Scientist: What surface of the target does this binder cover?

Colleague: Mostly loops, with acidic side chains and exposed backbone, plus a few helical residues. The target is the ferredoxin-type protein NapF from Gammaproteobacteria, and the minibinder meets it with two helices. All structures and effects on binding here are computed predictions, not measurements.

Scientist: Here is the target: MQKRDNNNTRRQFFRSLGGQGPIRRPPWTGDDFTERCVRCSACIDACPEQVLFHGGGGYPEIRFEHEGCSLCRACVDACEEPVFDTRRTAFPWRARIEAHCLALADIHCQSCQDACEWRAIVFSPQLGRPPRPRLNLDACTGCGACQTQCPNNAITMTSEETAHAE

And the 66-residue starting binder: NYYERSLRKFGFFLKNYGNIMYSIYRKGDYELLEKVAEKFIRKGEYQIRKIERDRREYRRELRRRQ

This is the structural model for those sequences.
Amino acid sequence: MQKRDNNNTRRQFFRSLGGQGPIRRPPWTGDDFTERCVRCSACIDACPEQVLFHGGGGYPEIRFEHEGCSLCRACVDACEEPVFDTRRTAFPWRARIEAHCLALADIHCQSCQDACEWRAIVFSPQLGRPPRPRLNLDACTGCGACQTQCPNNAITMTSEETAHAE
Amino acid sequence: NYYERSLRKFGFFLKNYGNIMYSIYRKGDYELLEKVAEKFIRKGEYQIRKIERDRREYRRELRRRQ
């Protein structure tokens, strides 16, 4: 399927140069994604969580709007090209809990712990206040589920800040 | 199956948002309550559509196996 947004293609190129943040690709993909992907949409159509979308240039992107990635491998199974390598880490990013988290504002909330299938988010008791979240980066897969379930939009996916927050 | 999974997710969704909104209400932060309630409504609408889609697919699968 061909995208008709010529201005969007140029803007995406400049966005990369302007530090707009990395383009997020499906799990188990590498830096050579655009060299290997033939833009057939098979992975997008196969994703049961519907977290894969047509991105710039017609290349698939991942977004965590309503669901996270379940790491089910449906995208891998659907792709007929050498795009995926499941021996790699699924994602290069990890969750980061921002300062406006409800629990950090002393409002009882454990939504991110409940969403995390990897037990990467643990709430520690606090003296005289509600428990507060701690993130185990080694357990986090970057699946995005916690981000979608956060009532106050206080979880981001990042590769630089998360690596130093240990 | 995905239908059972989306029902369980909806149950957790209702419980989590109910507890959180009540906690905010008890603290008297009504502006935050409205903001969180608006997200509850938007995500609830999405969840209901997903349950409906997954139920239709589940019923198709049952008919194919008969």

Each variant is compared with the best design so far, the reference. Does changing binder Tyr2 to His strengthen binding?

Colleague: No, predicted binding stays about the same. Tyr2, in the first helix, rests against target Pro48. His2 holds no lasting contact, while binder Arg5 gains a salt bridge to target Glu117. Tyr2 stays.

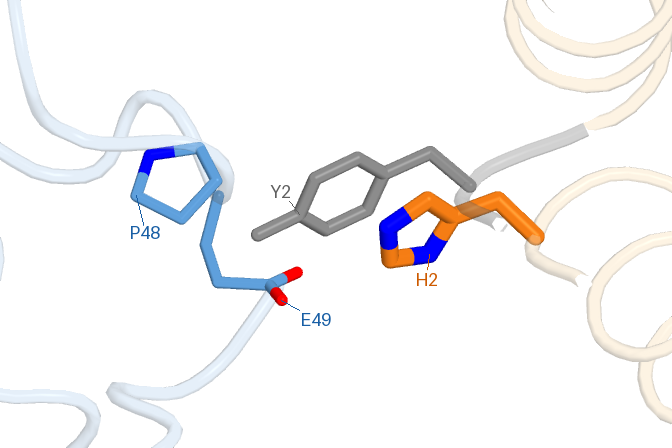
Binder Tyr2 to His, with the old side chain gray, the new one orange, and target Pro48 and Glu49 blue. Here and below, any dashes link polar atoms that lie close in one sampled model; the description keeps to bonds found in a majority of the models.

Scientist: Might Ile20 to Arg make this a weaker binder?

Colleague: Yes, a far weaker one in the predictions. Ile20, in the first helix, lies against target Cys109. The arginine variant cannot be placed reliably, so I can only infer that a long, charged side chain fits poorly there. It is dropped.

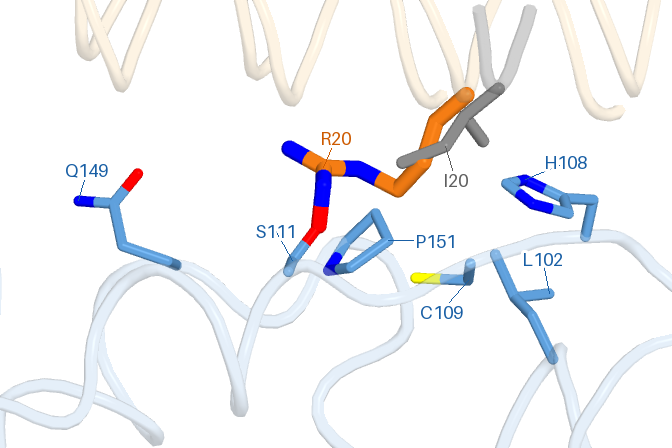
Binder Ile20 to Arg, with target His108, Cys109, Ser111 and Pro151.

Scientist: True or false: Tyr46 to Gln weakens binding.

Colleague: False; modelled binding barely shifts. Tyr46, in the second helix, covers target His66 and Glu67 and hydrogen-bonds to the latter. Gln46 touches His66 and bonds to it instead. Elsewhere, binder Tyr2 and Arg5 gain contacts while binder Leu32 leaves target Leu102, so the changes may balance. Tyr46 remains.

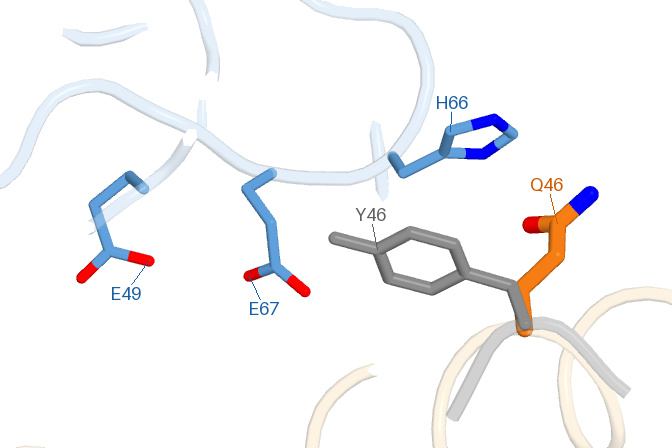
Binder Tyr46 to Gln, with target Glu49, His66 and Glu67.

Scientist: Is binding diminished in the Lys50 to Arg variant?

Colleague: No; it is predicted to be enhanced. Lys50, in the second helix, only grazes target Pro48 and Glu67. Arg50 forms salt bridges with both Glu49 and Glu67 on the target, probably because its broad guanidinium group can span two carboxylates. This becomes the reference.

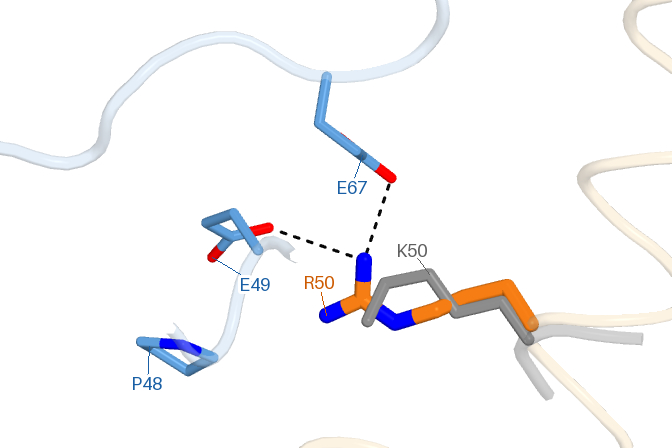
Binder Lys50 to Arg, with target Pro48, Glu49 and Glu67.

Scientist: Can I order Ile20 to Tyr with Arg42 to Leu without worrying about losing binding?

Colleague: No, expected binding drops sharply. Tyr20 presses against target Cys109, Ser111 and Pro151, while Leu42, in the second helix, gives up a glancing contact with target His66. Binder Leu32 also leaves target Leu102. The ring may crowd its site despite touching more residues, but either substitution could be responsible. Neither is kept.

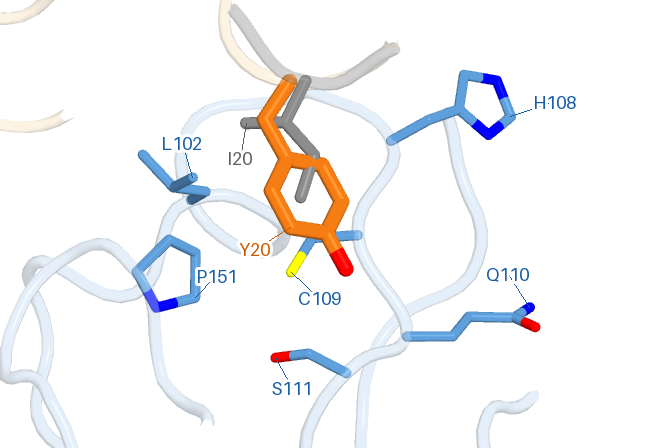
Binder Ile20 to Tyr, with target Cys109, Ser111 and Pro151.

Scientist: Where does Lys39 to Arg land relative to the reference?

Colleague: On par, as computed. From the second helix, both side chains bond to the backbone of target Cys150 and lie against Pro151. Arginine touches target Asn153 without lysine's hydrogen bond to it. They seem to do much the same job, and Lys39 stays.

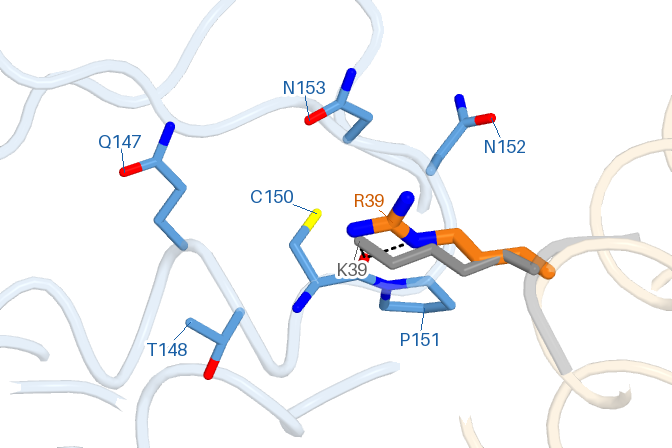
Binder Lys39 to Arg, with target Cys150, Pro151 and Asn153.

Scientist: Does Lys27 to Ile strengthen binding?

Colleague: No, predicted binding is about the same. Lys27, in the first helix, bonds to the backbone of target Asp106 and leans on Ile107. Isoleucine keeps only the nonpolar contact, suggesting that the bond adds little. The reference stands.

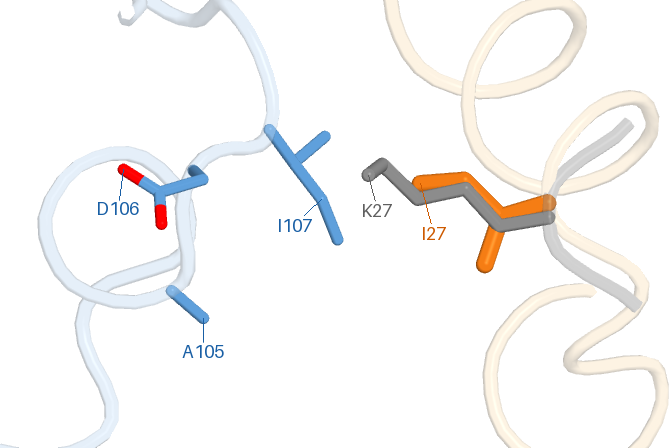
Binder Lys27 to Ile, with target Ala105, Asp106 and Ile107.

Scientist: I was wondering whether Lys43 to Glu makes this a weaker binder.

Colleague: Not weaker; stronger, in fact, by prediction. Lys43, in the second helix, bonds to the backbone of target His66 and Thr148. Glu43 hydrogen-bonds to target His66 and Gln149, and binder Arg42 gains a salt bridge to target Glu65. A carboxylate accepts hydrogen bonds, which may suit those histidine and glutamine side chains. Glu43 joins Arg50 in the reference.

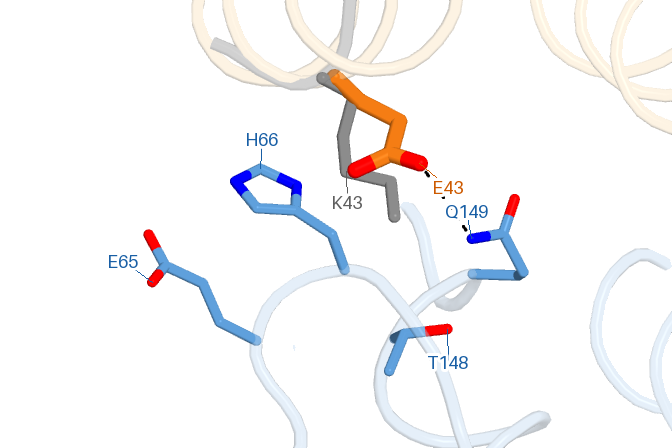
Binder Lys43 to Glu, with target Glu65, His66, Thr148 and Gln149.

Scientist: True or false: Ile20 to Ala together with Ile24 to Leu weakens binding.

Colleague: False, the modelled binding becomes stronger. Ile20 lies against target Cys109 and Pro151, whereas Ala20 makes a backbone-to-backbone hydrogen bond with target His108. Leu24, a turn along, keeps the contact with target Ile107. Binder Phe12 and Lys15 now reach target Asp114, and binder Lys9 meets target Gln149, although Arg42 loses its salt bridge. A smaller residue at 20 plausibly lets the helix settle closer, but the credit belongs to the pair. Both enter the reference.

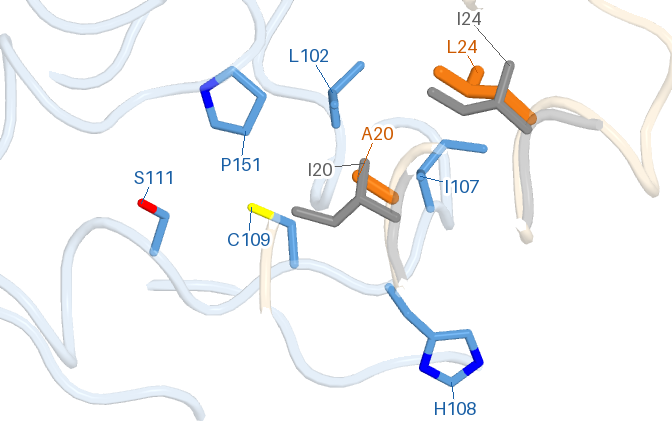
Binder Ile20 to Ala and Ile24 to Leu, with target Ile107, His108, Cys109 and Pro151.

Scientist: Is binding diminished by Asn16 to Gln?

Colleague: No, it is predicted to be undiminished. Asn16, in the first helix, bonds to target Asp114 and the backbone of Gln110 and Ser111. The longer amide keeps these bonds except that to Ser111, and binder Lys15 loses its salt bridge. Either amide appears to serve; Asn16 stays.

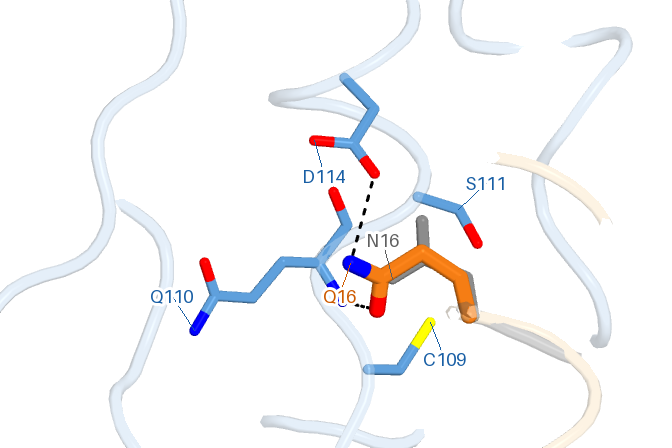
Binder Asn16 to Gln, with target Gln110, Ser111 and Asp114.

Scientist: Can I order Ser23 to Asp with Val36 to Ile without losing binding?

Colleague: Yes, binding is expected to hold steady. Asp23, in the first helix, keeps serine's contact with target Ile107 and adds hydrogen bonds to His108. Ile36, in the second, keeps valine's contact with target Pro151 and reaches Leu102. Binder Tyr17 and Lys27 lose bonds to the target backbone, perhaps cancelling the gains. Neither substitution is carried forward.

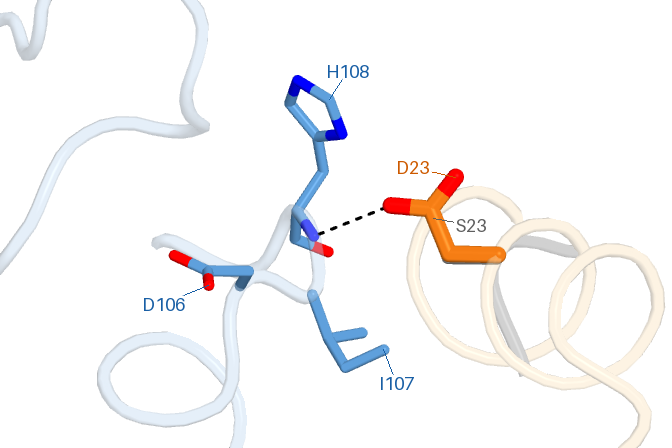
Binder Ser23 to Asp, with target Asp106, Ile107 and His108.

Scientist: Where does Lys27 to Ile land against the present reference?

Colleague: On par again in the predictions. Lys27 here bonds to the backbone of target Ala105 and leans on Ile107, which Ile27 only brushes. Binder Ala20 and Ser23 lose contacts, while Tyr17 gains a bond to the backbone of target Cys150. The contacts don't explain why this costs so little. Lys27 stays.

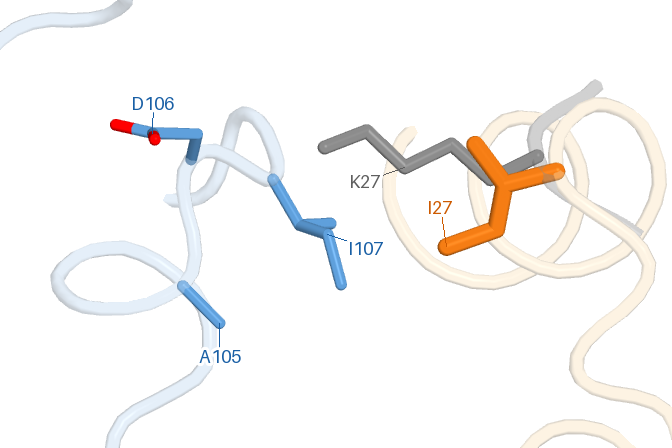
Binder Lys27 to Ile, with target Ala105, Asp106 and Ile107.

Scientist: Does Phe12 to Asn strengthen binding?

Colleague: No, computed binding stays about level. Both side chains sit against target Asp114 from the first helix, so that contact apparently needs no aromatic ring. The reference keeps Phe12.

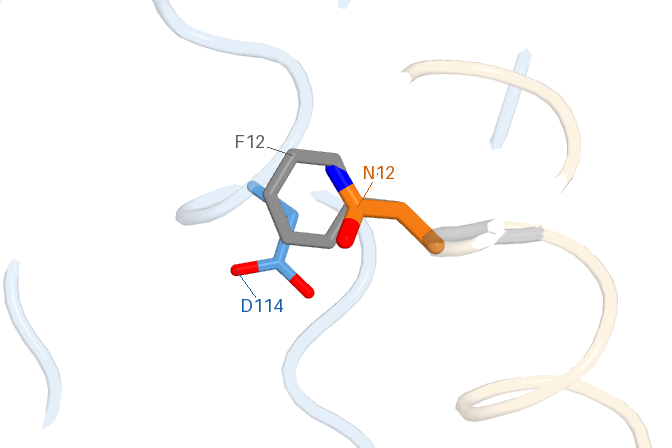
Binder Phe12 to Asn, with target Asp114.

Scientist: Could you tell me whether Tyr2 to Val makes a weaker binder?

Colleague: Not weaker, just equivalent, as modelled. Valine gives up tyrosine's contact with target Pro48, as histidine does, which suggests that it contributes little. Tyr2 remains.

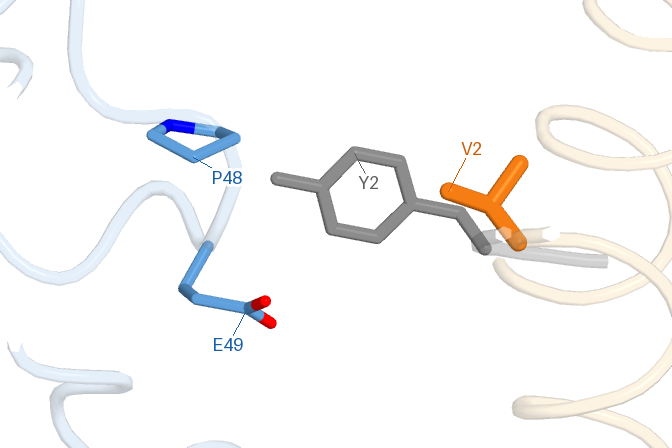
Binder Tyr2 to Val, with target Pro48 and Glu49.

Scientist: True or false: Tyr2 to Phe weakens binding.

Colleague: False; predicted binding hardly moves. The ring still rests on target Pro48, and the hydroxyl seems dispensable. The reference is unchanged.

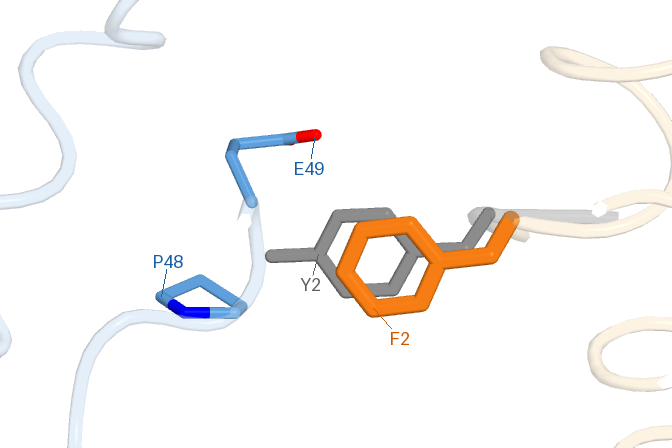
Binder Tyr2 to Phe, with target Pro48 and Glu49.

Scientist: Is binding diminished with Lys15 to Leu plus Ala20 to Glu?

Colleague: Yes, predicted binding is diminished. Leu15 cannot keep lysine's salt bridge to target Asp114. Glu20 touches target Cys109 and Pro151 and bonds to Ser111, but the backbone bond to His108 disappears. Binder Lys9 and Asn16 lose contacts too. The larger residue may push the first helix outward, though the lost salt bridge could also matter. Both substitutions are dropped.

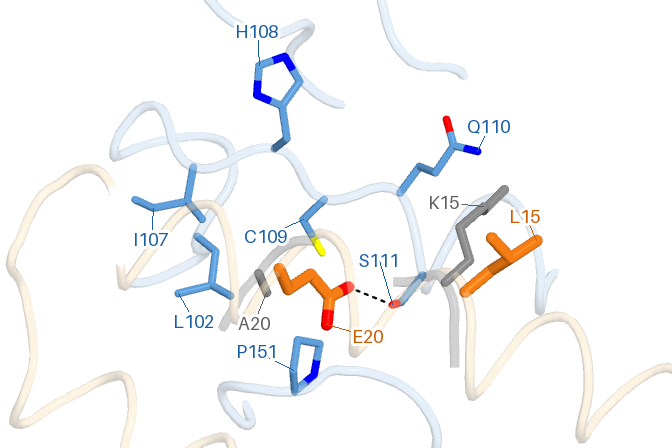
Binder Ala20 to Glu and Lys15 to Leu, with target His108, Cys109, Ser111 and Pro151.

Scientist: Can I order Tyr2 to Trp without risking binding?

Colleague: Yes, binding is expected to hold. The larger ring keeps the contact with target Pro48 and extends to Glu49, with no evident benefit. Tyr2 stays.

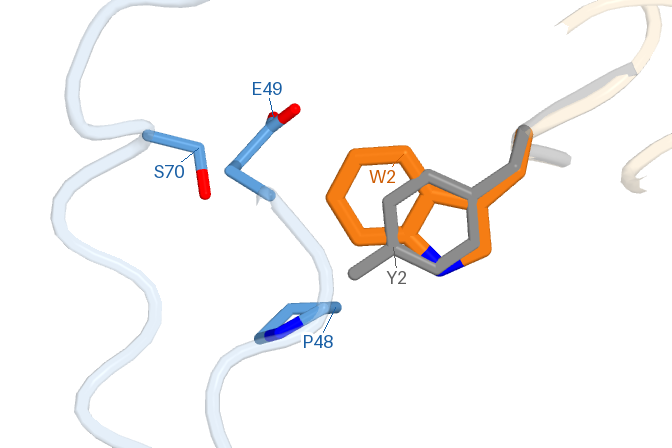
Binder Tyr2 to Trp, with target Pro48, Glu49 and Ser70.

Scientist: Where does Tyr17 to Val with Val36 to Asp land?

Colleague: Far below the reference in the predictions. Binder Tyr17 and Val36, one from each helix, both touch target Pro151, and Tyr17 bonds to the backbone of target Gln149. Val17 has no stable contact, and Asp36 only skims target Leu102, Pro151 and Asn152. Although binder Phe40 now meets the proline, losing the ring or placing a charge beside nonpolar residues probably costs more. The two effects cannot be separated, and neither substitution is kept.

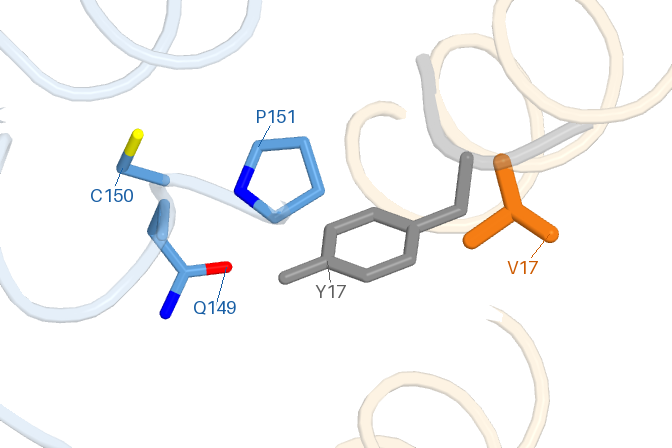
Binder Tyr17 to Val, with target Gln149, Cys150 and Pro151.

Scientist: Which design is best overall?

Colleague: The one combining Lys50 to Arg, Lys43 to Glu, Ile20 to Ala and Ile24 to Leu. Its predicted binding is far better than the starting design's, and its interface is modelled with confidence.

Its sequence is: NYYERSLRKFGFFLKNYGNAMYSLYRKGDYELLEKVAEKFIREGEYQIRRIERDRREYRRELRRRQ

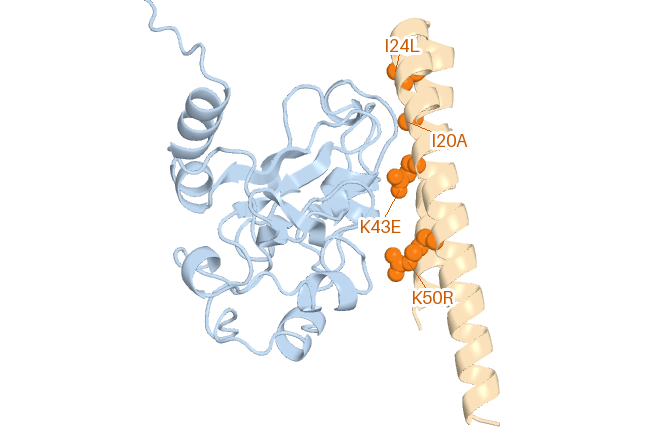
The final complex, with the target pale blue, the binder pale orange, and side chains that differ from the start as orange spheres.

Scientist: So what does this target want from a binder?

Colleague: On the binder's second helix, the predictions favor arginine at 50, bridging target Glu49 and Glu67, and glutamate at 43, bonding to target His66 and Gln149. On the first, they favor a small alanine at 20 paired with leucine at 24, against target His108 and Ile107. They also favor keeping aromatic Tyr17 and nonpolar Val36 together around target Pro151.

Binder position 16 accepts either amide, and 39 takes lysine or arginine, each bonding to target backbone. Positions 2, 12, 27 and 46 tolerate the alternatives tried. The predictions argue against shrinking 17 while making 36 acidic, and against bulky or charged residues at 20, though only arginine is tested there alone.